# Shaping a minibinder for ribosomal protein uS8

The target was small ribosomal subunit protein uS8 from the Microgenomates group of bacteria. The site considered here spanned helix, strand and loop, and mixed basic side chains with hydrophobic ones.

Target sequence: MMVNDHLSDLVTRVRNGYLAGKLVVEAPLTKTSKAVLEVLVSEGFLEKVEVQDGSLIITLKYKKKTPVVTGIRRVSKPGKRVYGGFRELPRVLGGLGINILSTPAGIISEKKARKLNVGGEIIAQVW

Starting binder, 64 residues: SNEEKVFDAIKEEFVKLAREGKPLPLKLMAEHAYYDDQREAGKKTDEEAEKLLEKLLEEVRKLQ

This is the structural model for those sequences.
């Protein structure tokens, strides 16, 4: 599986969906994409994610008509992998945003990574 | 680098607007994302990106 192809596409679709003011965004279903979206839901950045006919149906989250996500960025890419230990994770806006990691414990938020004392590949940042 | 610091300062301004319940400047947010994509692809020098991002930061701060 080319993690960066699908995840870069996912990040772009979510970002562009918010910039266009969409309520719902669709993305191809992969195990990794679903796992990333589930982290975003659990952290309060997305409303929900559902699987429908081989696609991920992503309901974007707004508070008082304002997007909850102001930005999302892919970090680790093919040919430029980025890893960090849980103590070395770069701060996203001094803690206002989060890192999402691929770890031996799965795809998890930096908050969970610190709790589990695990590091991994830094997949994306959201803020 | 200085352009990364300016890029992050712009993120902070967008987050401040969002958390204060103010209208988000979607066009400026799109410009911010566009320059990040161009820089990551190596299509702009660090100096060019920094100059453009500094203008963007000034525009965003006027919304505060």
């Amino acid at each position: 599986m080319m993690v960066n192809d699908h995840l870069s596409d996912l990040v772009t679709r979510v970002r562009n969906g918010y910039l266009a003011g969409k309520l719902v965004v669709e993305a191809p279903l992969t195990k990794t994409s679903k796992a990333v979206l589930e982290v975003l839901v659990s952290e309060g950045f997305l409303e929900k994610v559902e699987v429908q006919d081989g696609s991920l149906i992503i309901t974007l989250k707004y508070k008082k008509k304002t997007p909850v996500v102001t930005g999302i960025r892919r970090v680790s890419k093919p040919g430029k992998r980025v890893y960090g230990g849980f103590r070395e994770l770069p701060r996203v806006l001094g803690g206002l945003g989060i890192n999402i990691l691929s770890t031996p414990a799965g795809i998890i938020s930096e908050k969970k990574a610190r709790k589990l004392n695990v590091g991994g590949e830094i997949i994306a940042q959201v803020w | 680098s200085n352009e990364e610091k300016v890029f992050d300062a712009i993120k902070e301004e967008f987050v401040k607007l969002a958390r204060e319940g103010k209208p988000l400047p979607l066009k400026l947010m799109a410009e911010h994302a566009y320059y990040d994509d161009q820089r990551e692809a190596g299509k702009k020098t660090d100096e060019e990106a920094e100059k453009l991002l500094e203008k963007l930061l000034e525009e965003v701060r006027k919304l505060q």

All structures and changes in binding were computed, and none was measured. Each candidate was built from, and compared with, the best design so far, called the template. The first template was the starting binder, which could not be placed reliably on the target.

## 1. K11Q

The first edit replaced Lys11, in helix 1 of the binder, with neutral, polar glutamine. The lysine had no assignable contacts. The predicted effect of K11Q on binding, relative to the template, was to reduce it. The candidate's position was also uncertain, so contacts offered no explanation, and Lys11 stayed.

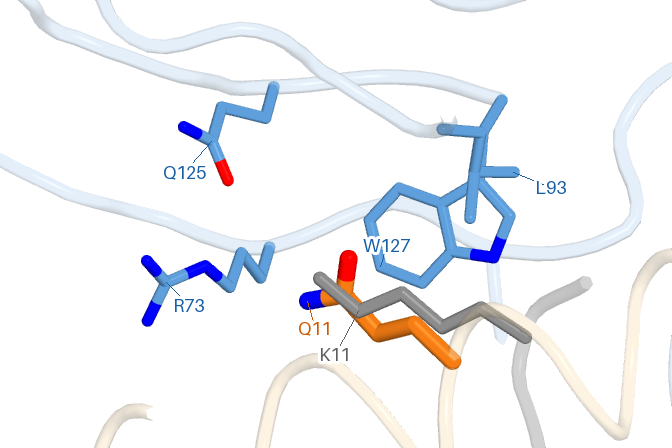
K11Q near target Arg73, Leu93, Gln125 and Trp127, with the old side chain in gray, the new one in orange and target residues in blue. In every panel, a dashed line is a polar contact in that particular model; the text follows the consensus of the predictions, so the two can differ.

## 2. D37T

Binder Asp37, in helix 2 and likewise without known partners, became threonine. Engineered into the template, D37T was predicted to loosen binding. No dependable binding geometry emerged to show why, and the edit was dropped.

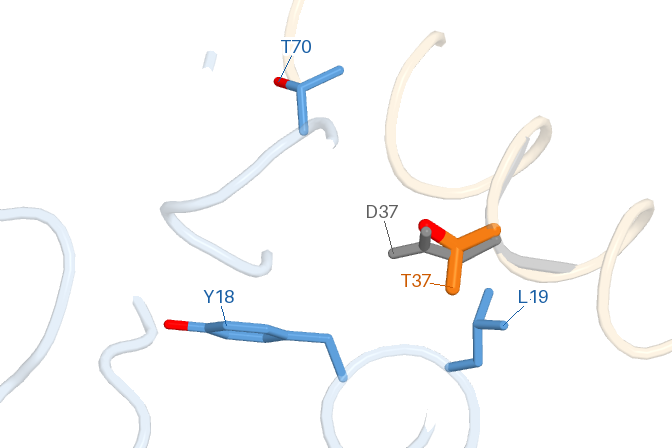
D37T with target Tyr18, Leu19 and Thr70, the old binder superimposed on the new pose.

## 3. K11M

Binder Lys11, its contacts still undefined, was changed to methionine, which is similarly long but nonpolar. With K11M in place, the target was expected to be engaged worse than by the template. The complex remained unresolved, although evidently removing the charge was not enough in this background. The template was unchanged.

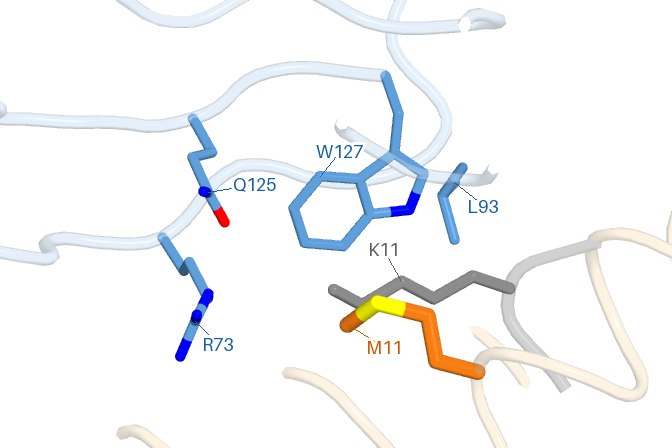
K11M beside target Arg73, Leu93, Gln125 and Trp127.

## 4. A33R

Ala33, in binder helix 2, had no established contacts and was replaced by long, positively charged arginine. For predicted binding, A33R was harmful. Neither design docked convincingly, which left the cause open, and alanine was retained.

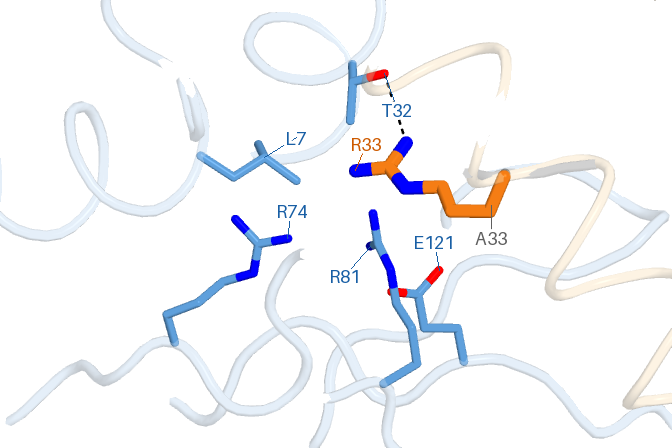
A33R with target Leu7, Thr32, Arg74, Arg81 and Glu121, the old binder overlaid on the new pose.

## 5. E40F

Binder Glu40, another helix 2 residue with no assignable partner, became phenylalanine. Predicted affinity after E40F improved. The binder now took a defined position, with Phe40 lying against target Arg74, Ser76 and Lys77 and making a backbone hydrogen bond to that lysine. Arginine and lysine carry their charges on hydrocarbon stems, which probably gave the ring a suitable surface. This candidate became the template.

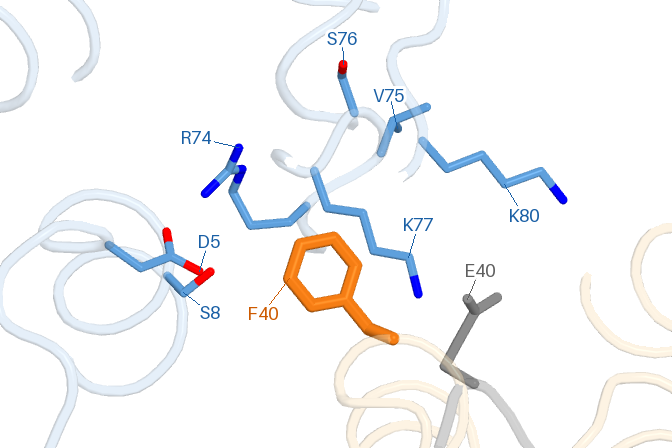
E40F among target Asp5, Ser8, Arg74, Val75, Ser76, Lys77 and Lys80.

## 6. D8F

Asp8, in binder helix 1, only grazed target Leu93 and was changed to phenylalanine. What D8F did to computed binding was to reduce it sharply. The binder lost its defined placement, so the cause could not be traced to a contact. Asp8 was kept.

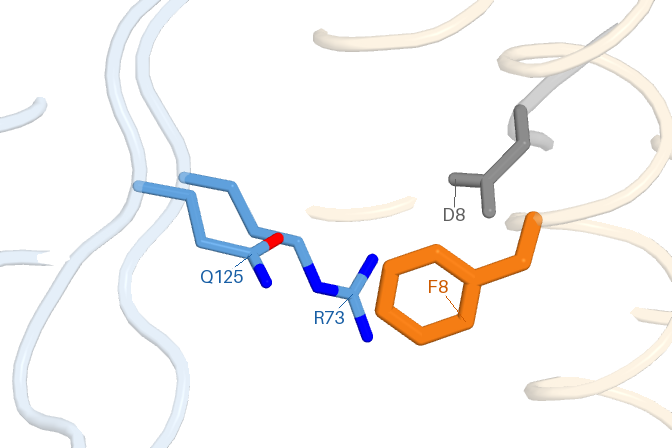
D8F near target Arg73 and Gln125.

## 7. D37Q

In the current template, binder Asp37 formed a salt bridge with target Arg15. Substituting glutamine, D37Q, was predicted to loosen binding greatly. The candidate had no reliable orientation. A neutral amide cannot reproduce an ion pair, so loss of the bridge was a likely cause, consistent with the earlier result for threonine. Asp37 stayed.

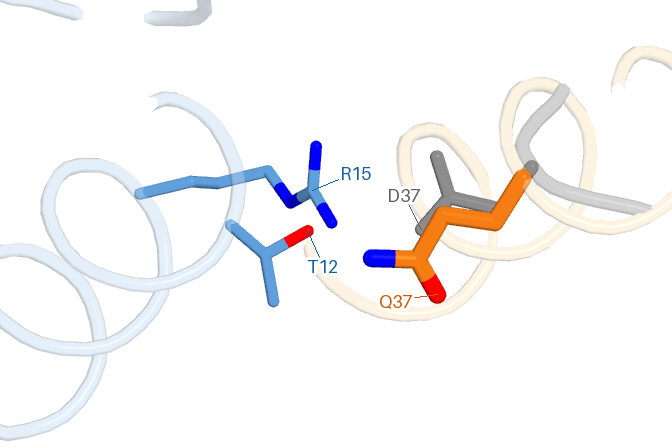
D37Q with target Thr12 and Arg15, the candidate superimposed on the earlier design's pose.

## 8. E12Y

Binder Glu12, in helix 1, made marginal contact with target Leu93 and became tyrosine. With E12Y in place, the target was predicted to be engaged better than by the template. Tyr12 also merely brushed Leu93. Elsewhere, Leu24 in a binder loop gained contact with target Thr66, while binder Val15 lost contact with target Thr70. These shifts did not clearly explain the gain, but the edit was carried forward.

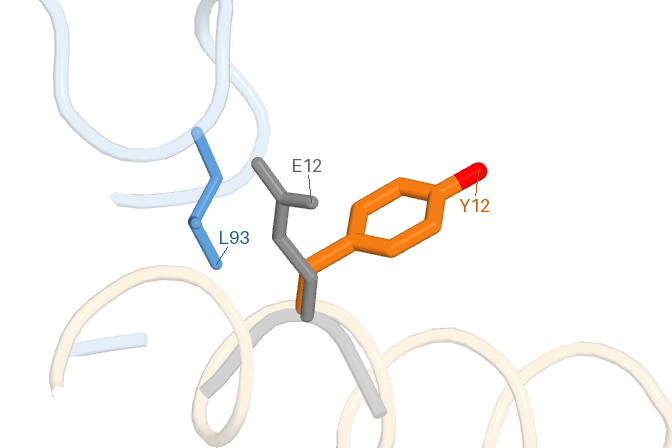
E12Y beside target Leu93.

## 9. K11A

Binder Lys11 now rested on target Leu93 and Trp127 and hydrogen-bonded to target Gln125, with its positive charge near that of target Arg73. It was shortened to alanine. For modelled binding, K11A was beneficial.

Ala11 gave up the hydrogen bond but kept both hydrophobic contacts. Binder Asp8 settled against target Leu93, and binder Tyr12 against target Leu96, while binder Val15 and Leu24 left target Leu93 and Thr66, respectively. Relief of charge repulsion may have helped. However, neutral glutamine and methionine had both been unfavorable in the starting binder, so small size probably mattered too. This candidate became the template.

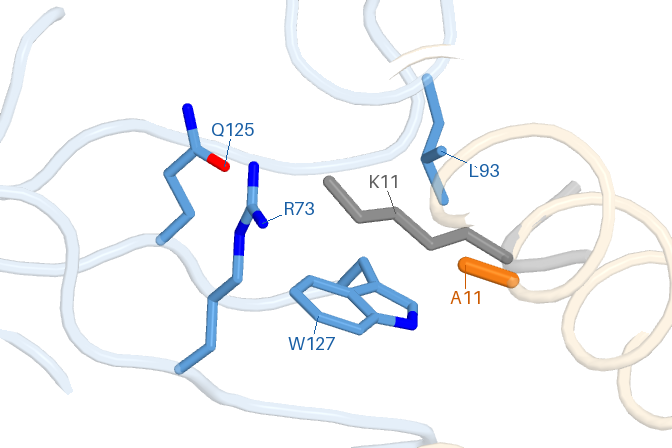
K11A with target Arg73, Leu93, Gln125 and Trp127.

## 10. R39Y

Binder Arg39, in helix 2, also held a positive charge near target Arg73, and was replaced by tyrosine. Predicted affinity after R39Y fell. Tyr39 scarcely reached target Lys77, and binder Asp36 gained packing against target Arg73. The contacts did not account for the loss, which showed that removing an apparent repulsion need not help. Arg39 was retained.

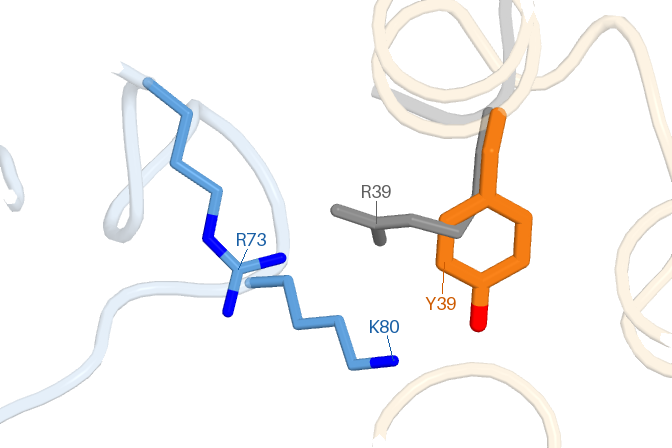
R39Y near target Arg73 and Lys80.

## 11. A11S

Binder Ala11, seated against target Leu93 and Trp127, was changed to serine. The computed effect of A11S on binding was a large reduction. Ser11 kept both contacts. Binder Arg19 gained a hydrogen bond to the backbone of target Leu96, and binder Phe40 lost contact with target Ser76. The likely cost was moving a hydroxyl group out of water into nonpolar surroundings. Alanine stayed.

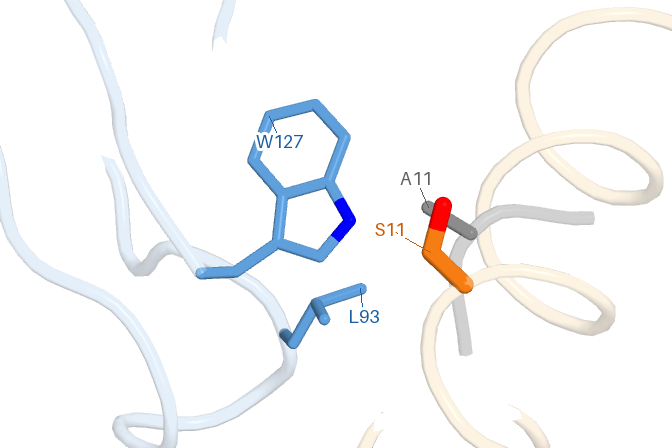
A11S beside target Leu93 and Trp127.

## 12. D8I

Binder Asp8, now lying against target Leu93, became isoleucine. Engineered into the template, D8I was expected to loosen binding severely. No trustworthy placement remained from which to read contacts. Isoleucine branches close to the backbone and may have fitted poorly here. The edit was discarded.

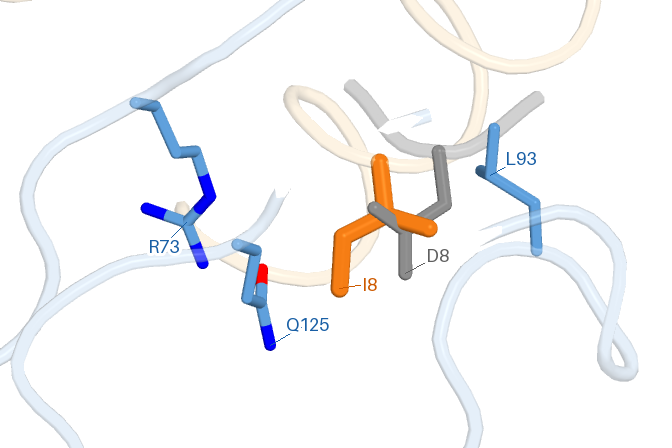
D8I near target Arg73, Leu93 and Gln125.

## 13. D8F+K44Y

Binder Asp8, in contact with target Leu93, became phenylalanine, while binder Lys44, a loop residue with no persistent target contact, became tyrosine. With D8F+K44Y in place, the target was predicted to be engaged better than by the template. Phe8 spread across target Arg73, Leu93 and Trp127, whereas Tyr44 found no lasting partner.

D8F alone had been strongly unfavorable in candidate 6, when the binder still carried Lys11 and Glu12. The smaller Ala11, one helical turn from position 8, may have made room for the ring. Neither edit was tested alone on this template, however, so the gain belonged to the pair. Both were carried forward.

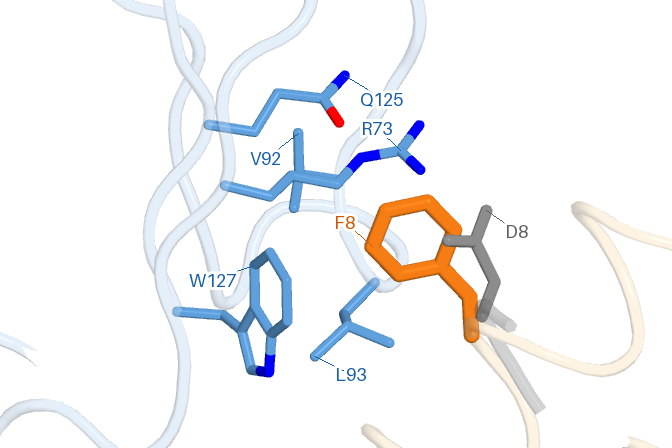
D8F among target Arg73, Val92, Leu93, Gln125 and Trp127.

## 14. F40L

Binder Phe40, which covered target Arg74, Ser76 and Lys77, was changed to leucine. For predicted binding, F40L was harmful. Leu40 preserved the backbone hydrogen bond to Lys77 but lost the packing, suggesting that this surface called for a broad, flat side chain as well as a hydrophobic one. Phe40 stayed.

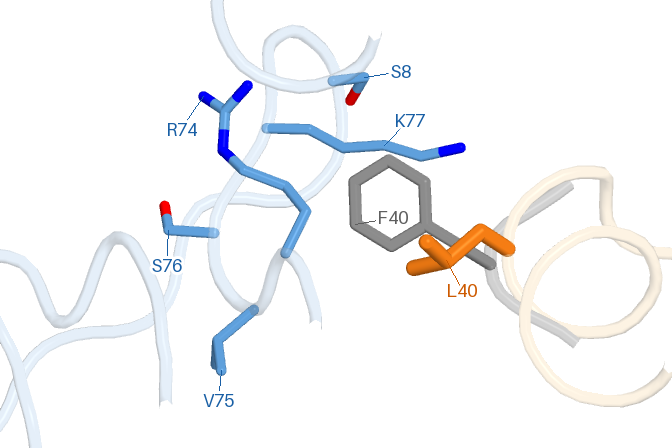
F40L with target Ser8, Arg74, Val75, Ser76 and Lys77.

## 15. F40P

The same Phe40, with its packing and backbone hydrogen bond, was replaced by proline. Computed affinity after F40P was reduced. Pro40 made only glancing contact with target Lys77, and the hydrogen bond disappeared. Loss of the aromatic surface again seemed responsible, and proline may also have strained the helix. The template was kept.

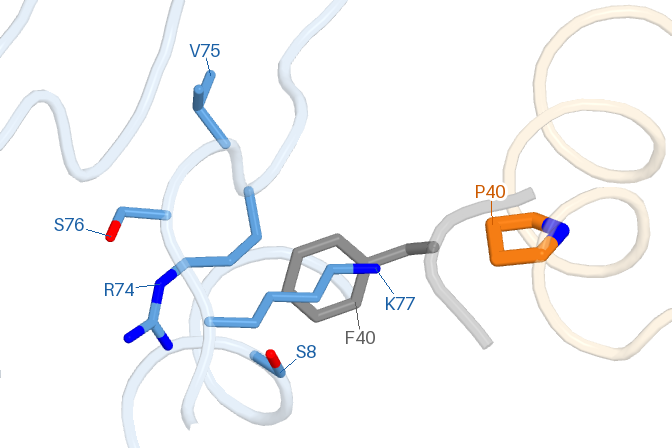
F40P with target Ser8, Arg74, Val75, Ser76 and Lys77.

## 16. F14L

Phe14, in binder helix 1, lightly touched target Thr70 and became leucine. What F14L did to predicted binding was to reduce it greatly. Leu14 made fuller contact with Thr70, so the interface did not explain the loss. The phenylalanine may instead have supported the binder's own fold. The edit was not adopted.

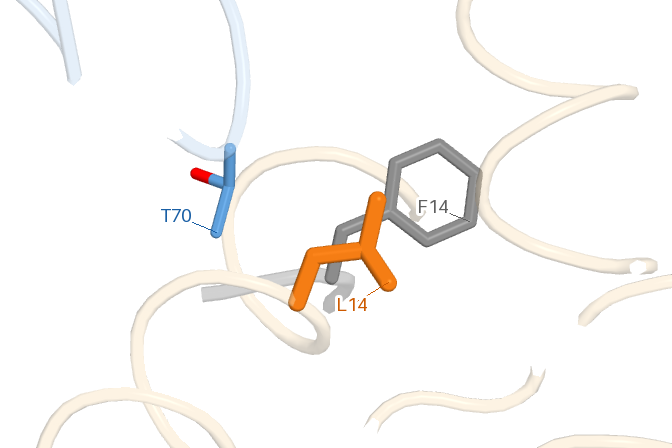
F14L beside target Thr70.

## The resulting design and the target's preferences

Candidate 13 was the best overall. It carried D8F+K11A+E12Y+E40F+K44Y, had a confidently modelled interface, and was predicted to bind far better than the starting binder.

Final sequence: SNEEKVFFAIAYEFVKLAREGKPLPLKLMAEHAYYDDQRFAGKYTDEEAEKLLEKLLEEVRKLQ

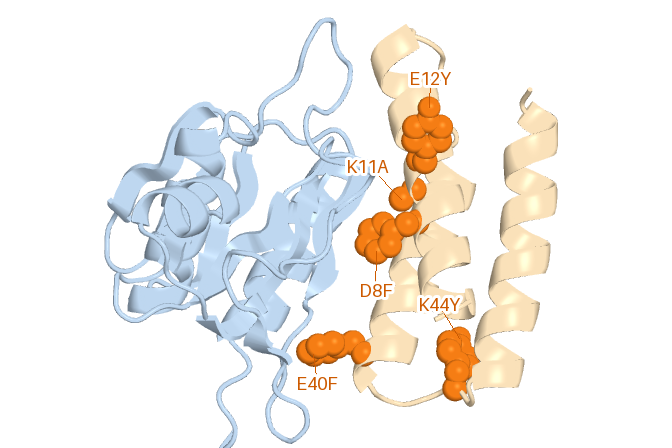
The whole final complex, with the target in pale blue, the binder in pale orange and side chains that differ from the start as orange spheres.

On binder helix 1, the predictions favored a nonpolar face fitted to target Leu93 and Trp127. Small Ala11 and aromatic Phe8 touched both, and binder Phe7 lay against target Arg73 and Trp127. Phe8 was favored only in a design that also had Ala11, Tyr12 and Tyr44. Farther along, binder Tyr12 and Arg19 met target Leu96, and binder Val15 and the loop residue Leu24 met target Thr70 and Pro67, respectively.

On helix 2, the predictions favored an aromatic ring at position 40, against target Arg74, Ser76 and Lys77, and an acid at position 37, paired with target Arg15. Binder Ala33 also touched that arginine. Binder Met29 rested on target Leu19, and binder Asp36 joined Glu4 of helix 1 in forming salt bridges with target Arg73, although these last three binder positions were never varied.

The predictions disfavored polar or long side chains at binder position 11, isoleucine at 8, arginine at 33, loss of the charge at 37, tyrosine at 39, and replacement of the rings at 14 and 40. Overall, they favored a binder with closely sized hydrophobic side chains and with acids positioned to meet the target's arginines.